# Side-chain replacements in an antibody Fv against holo-[acyl-carrier-protein] synthase

The target is holo-[acyl-carrier-protein] synthase from Anaeromyxobacter dehalogenans.

Target sequence: MILGLGLDVVEVARIQRILAGPPARAERFLARVFAPAERAYCDARQDRATRYAARFAAKEAAVKALGTPEGVRWLDLVVERGTGAPSLALDGVAADAARRMGVARVHLTLTHDGGVAVAAVILEGAGP

Starting Fv, numbered sequentially along each chain: VH: QVQLQESGPGLVKPSETLSLTCTVSGFDISRSELHWVRQAPGKGLEWLGVIFSGGDTDYNTPFTSRLTISVDTSKNQFSLKLSSVTAADTAVYYCAREMLGYLLHWGQGTLVTVSS VL: EIVLTQSPDFQSVTPKEKVTITCRASQSVGSYLHWYQQKPDQSPKLLIKHANSLQSGIPSRFSGSGSGTDFTLTINSLEAEDAATYYCQQLDGDPLTFGQGTKLEIK

Every structure and binding outcome here is a prediction, with no affinity measurement behind it.

## Step 1: heavy L to I at position 100

Replacing L with I at heavy position 100 makes computed binding go down. In the parent, the best design so far, the leucine in CDR-H3 rests against target V63, V72, R73 and W74. Isoleucine branches closer to the backbone and may fit this patch poorly, but the variant has no reliable pose to check.

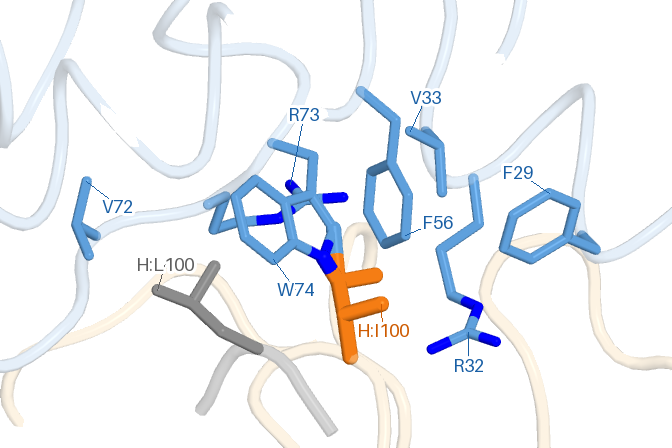
Heavy L to I at position 100, with the old side chain gray, the new one orange and target residues, including V72, R73 and W74, blue. Each close-up shows one of several predicted models, with close polar atoms joined by dashes; a bond that most other predictions lack is treated as absent in the text.

## Step 2: heavy R to W at position 31

R to W at heavy position 31 ranks worse than the parent. This CDR-H1 arginine forms a salt bridge with target D76 and a backbone hydrogen bond to target R73, despite their like charges. Tryptophan cannot supply the bridge, a plausible cost, although its placement is uncertain.

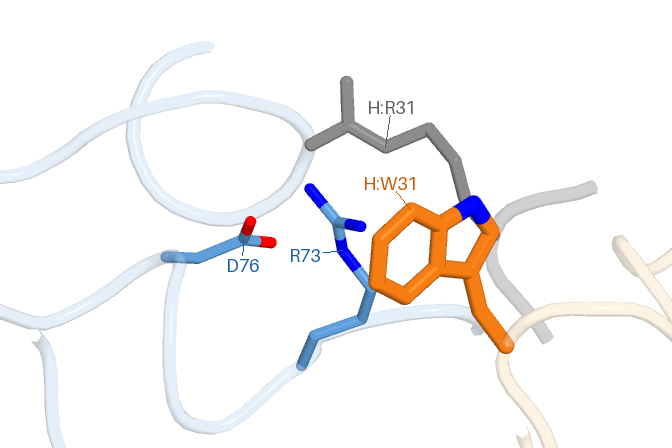
Heavy R to W at position 31, beside target R73 and D76.

## Step 3: light G to R at position 93

The calculation disfavors G to R at light position 93. The glycine, in CDR-L3, makes no lasting contact with the target, and the variant cannot be placed with confidence, so contacts do not explain the result.

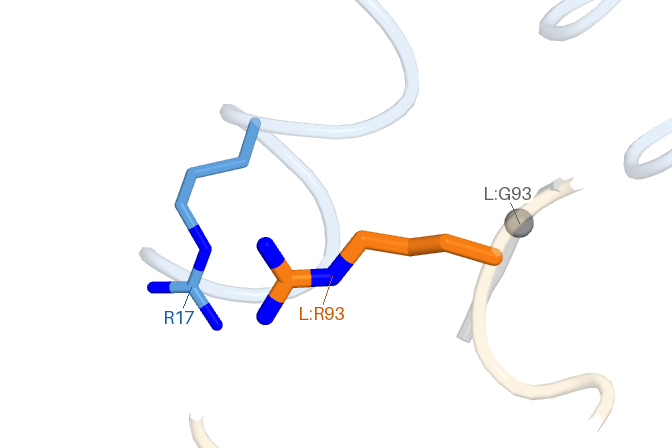
Light G to R at position 93, with target R17.

## Step 4: light D to S at position 94

D to S at light position 94 is predicted to boost binding. Both side chains lie against target R25 from CDR-L3, and the variant adds a backbone hydrogen bond between heavy Y59 and that arginine. The aspartate makes no salt bridge, so a small neutral residue may give up little while letting target R25 settle differently. This variant becomes the parent.

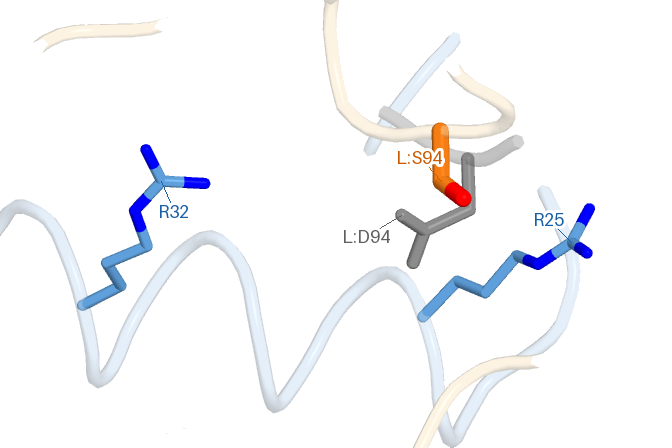
Light D to S at position 94, near target R25 and R32.

## Step 5: light S to I at position 31

Computed binding goes down sharply with S to I at light position 31. The CDR-L1 serine only grazes target D8. A branched hydrophobic group may be hard to fit beside that acid, though no dependable pose supports the idea. Serine stays.

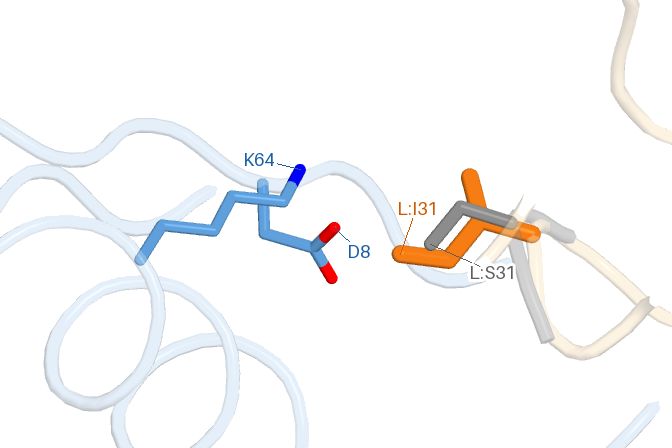
Light S to I at position 31, with target D8 and K64.

## Step 6: heavy R to W at position 97

R to W at heavy position 97 ranks far better and is carried forward. The arginine, at the base of CDR-H3, has no consistent target partner. Tryptophan reaches target G71, and heavy M99 gains contact with target E70. Glycine leaves its backbone exposed, which probably suits a broad, flat ring.

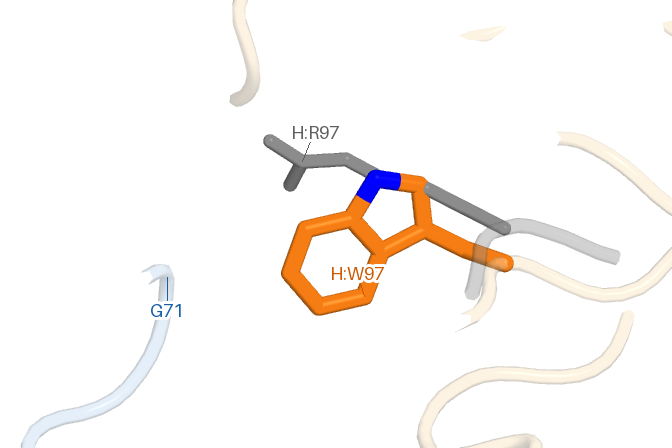
Heavy R to W at position 97, beside target G71.

## Step 7: heavy M to F at position 99

M to F at heavy position 99 is predicted to diminish binding. The CDR-H3 methionine lies along target T68 and E70. Phenylalanine extends this to target G71 and V72, while heavy E33 gains a salt bridge with target R32. These gains leave the drop unexplained, and the parent keeps methionine.

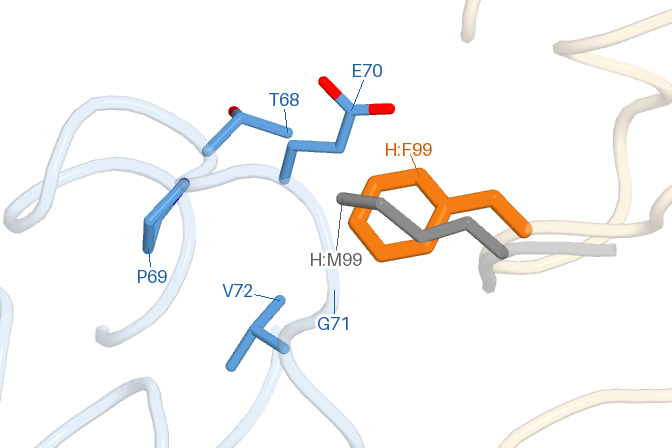
Heavy M to F at position 99, along target T68 through V72.

## Step 8: light K to Q at position 49

With K to Q at light position 49, computed binding goes up. The framework lysine presses against target T68, whereas glutamine just brushes it. Elsewhere, heavy E33 forms salt bridges with target R32 and R73. The benefit may therefore be indirect, or come from shedding positive charge against an arginine-rich site. Glutamine joins the parent.

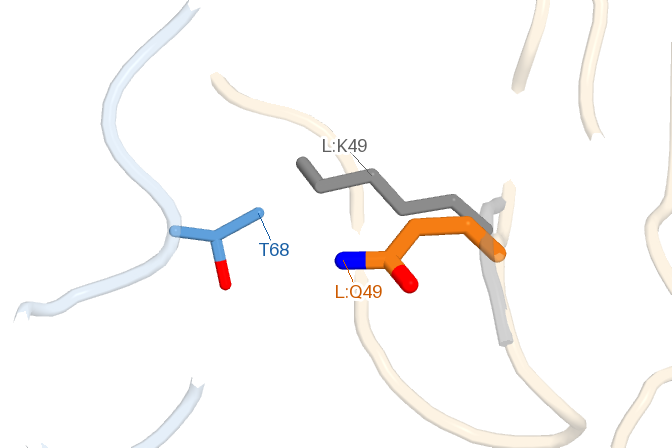
Light K to Q at position 49, next to target T68.

## Step 9: heavy D to Q at position 58

D to Q at heavy position 58 is strongly disfavored by the calculation. In the parent, this CDR-H2 aspartate forms salt bridges with target R25 and R28, while glutamine merely touches the latter. The bridge from heavy E33 to target R32 also disappears, as does the contact of light S94 with target R25. The negative charge appears to anchor this region, and it is retained.

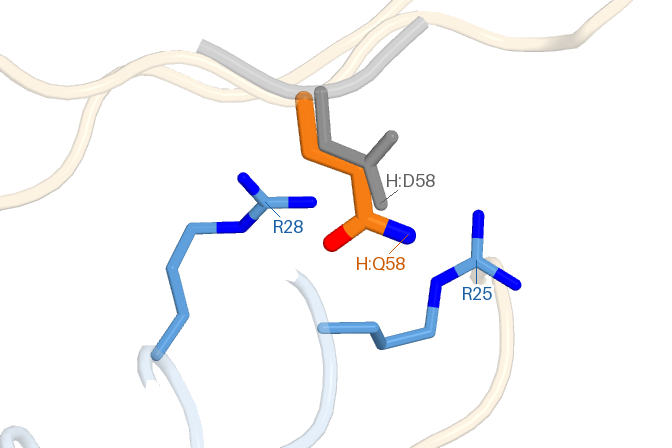
Heavy D to Q at position 58, with target R25 and R28.

## Step 10: heavy G to W at position 101

G to W at heavy position 101 leaves computed binding about level. The CDR-H3 glycine has no stable target contact, whereas tryptophan nestles against target F29, R32, V33, F56 and W74. The new packing might be offset by the loss of glycine's backbone freedom. The parent is unchanged.

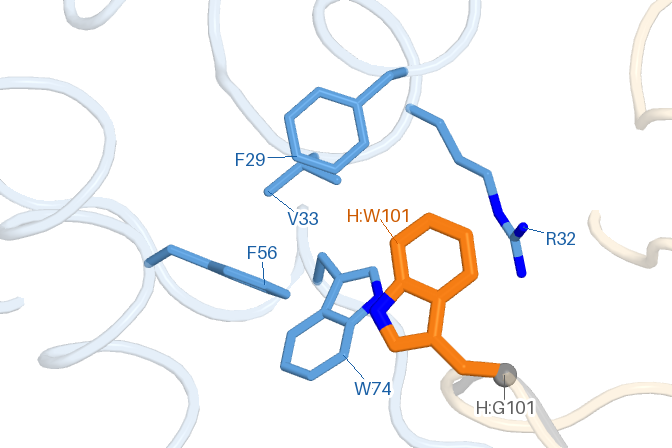
Heavy G to W at position 101, among target F29, R32, V33, F56 and W74.

## Step 11: heavy G to L at position 101

G to L at heavy position 101 ranks roughly even with the parent. Leucine adds a contact with target W74 that glycine lacks. Neither hydrophobic replacement turns extra contact into a predicted advantage, so glycine remains.

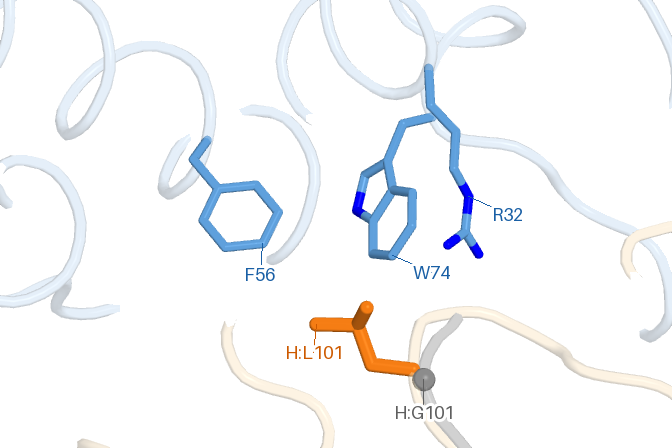
Heavy G to L at position 101, near target R32, F56 and W74.

## Step 12: heavy D to R at position 58

D to R at heavy position 58 sends computed binding down. The salt bridges to target R25 and R28 give way to an arginine lying against the like-charged target R28, and light Q27 loses its hydrogen bond to target R17. This again suggests a need for the acid, which stays. The contacts do not show why charge reversal costs less than glutamine.

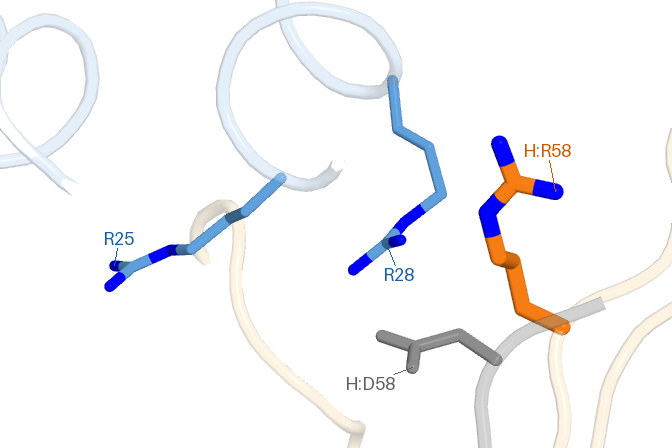
Heavy D to R at position 58, with target R25 and R28.

## Step 13: heavy M to F at position 99, with light Q49

M to F at heavy position 99, now in a parent carrying light Q49, ranks worse again. Phenylalanine adds target G71 and V72 to methionine's contacts. This time heavy W97 loses target G71, and heavy L100 loses target V63 and R73. The ring may crowd its neighbors here, but step 7 shows no such losses, so a broader preference for a flexible side chain fits both results better. Methionine is kept.

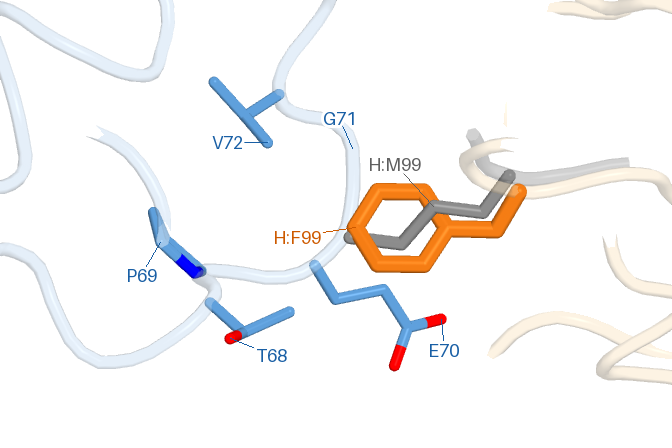
Heavy M to F at position 99, beside target T68, E70, G71 and V72.

## Step 14: heavy L to F at position 100

L to F at heavy position 100 is predicted to diminish binding greatly. Like leucine, phenylalanine meets target V63, V72, R73 and W74. However, heavy W97 parts from target E70, and light Q27 loses its hydrogen bond and packing with target R17. Fitting the larger ring may shift the whole Fv, and the replacement is dropped.

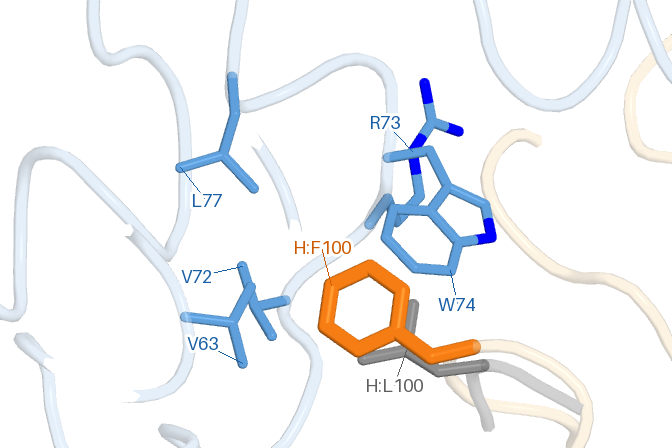
Heavy L to F at position 100, among target V63, V72, R73, W74 and L77.

## Step 15: heavy R to F at position 31

R to F at heavy position 31 ranks far worse. Phenylalanine only skims target R73, giving up the backbone hydrogen bond there and the salt bridge to target D76. Heavy E33 also loses its bridge to target R73, and packing is lost between heavy D58 and target R25 and between light Q27 and target R17. As in step 2, an aromatic ring seems a poor substitute for the charge pair, so arginine stays.

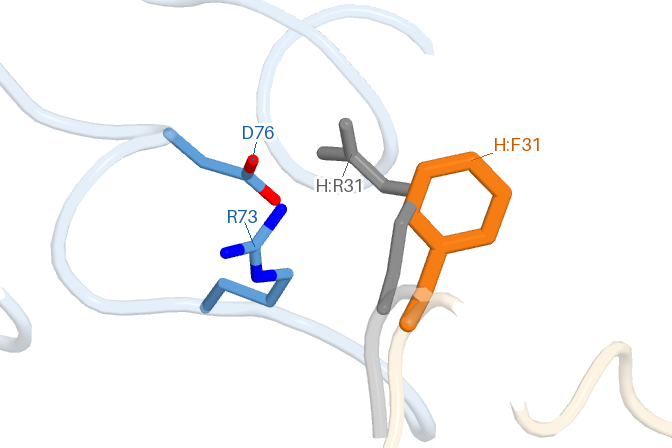
Heavy R to F at position 31, beside target R73 and D76.

## Step 16: heavy L to K at position 100

The calculation disfavors L to K at heavy position 100. Lysine keeps target V63, V72 and W74 and gains a salt bridge with target E60, but loses target R73. Heavy M99 moves from target T68 to G71 and V72. Placing a charge in this largely hydrophobic patch probably costs more than the bridge returns, and the parent stands.

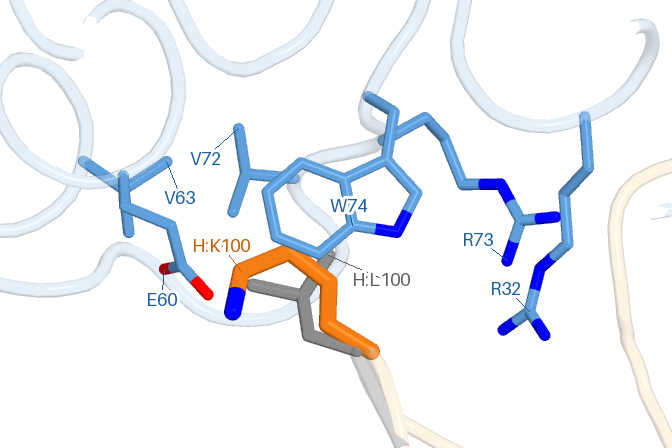
Heavy L to K at position 100, with target E60, V63, V72, R73 and W74.

## The resulting design

The best design combines light D to S at position 94, heavy R to W at position 97 and light K to Q at position 49. It ranks far better than the start, and its interface is predicted with confidence.

Final Fv: VH: QVQLQESGPGLVKPSETLSLTCTVSGFDISRSELHWVRQAPGKGLEWLGVIFSGGDTDYNTPFTSRLTISVDTSKNQFSLKLSSVTAADTAVYYCAWEMLGYLLHWGQGTLVTVSS VL: EIVLTQSPDFQSVTPKEKVTITCRASQSVGSYLHWYQQKPDQSPKLLIQHANSLQSGIPSRFSGSGSGTDFTLTINSLEAEDAATYYCQQLDGSPLTFGQGTKLEIK

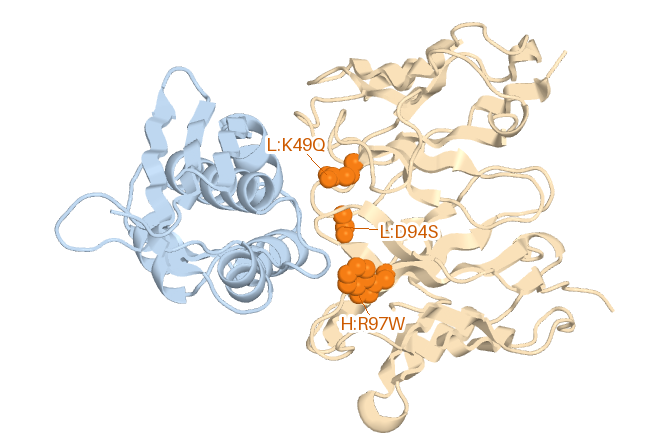
The final complex, with the target pale blue, the binder pale orange and side chains that differ from the start as orange spheres.

## What this target wants from a binder

The predictions favor acids paired with the target's arginines. Heavy D58, bridging target R25 and R28, has the most direct support. Heavy E33 and E98 pair with target R32, and light D92 with target R14 and R17, though these positions are not varied. An acid without a salt bridge can be dispensable, as serine ranks better at light 94. Positive charge is favored at heavy 31, opposite target D76, while neutral glutamine is preferred to lysine at light 49.

Around the target loop from T68 to R73, the predictions favor particular shapes: flat tryptophan at heavy 97, flexible methionine at heavy 99 and leucine at heavy 100. Modelled hydrogen bonds from heavy H105 and light Q27, S28 and Y32 round out the interface.

The calculation argues against removing the acid at heavy 58, aromatics at heavy 31, phenylalanine at heavy 99, and isoleucine, phenylalanine or lysine at heavy 100. It also prefers small light S31 and G93 to the larger residues tried. Extra contacts alone, as at heavy 99 and 101, do not ensure better predicted binding.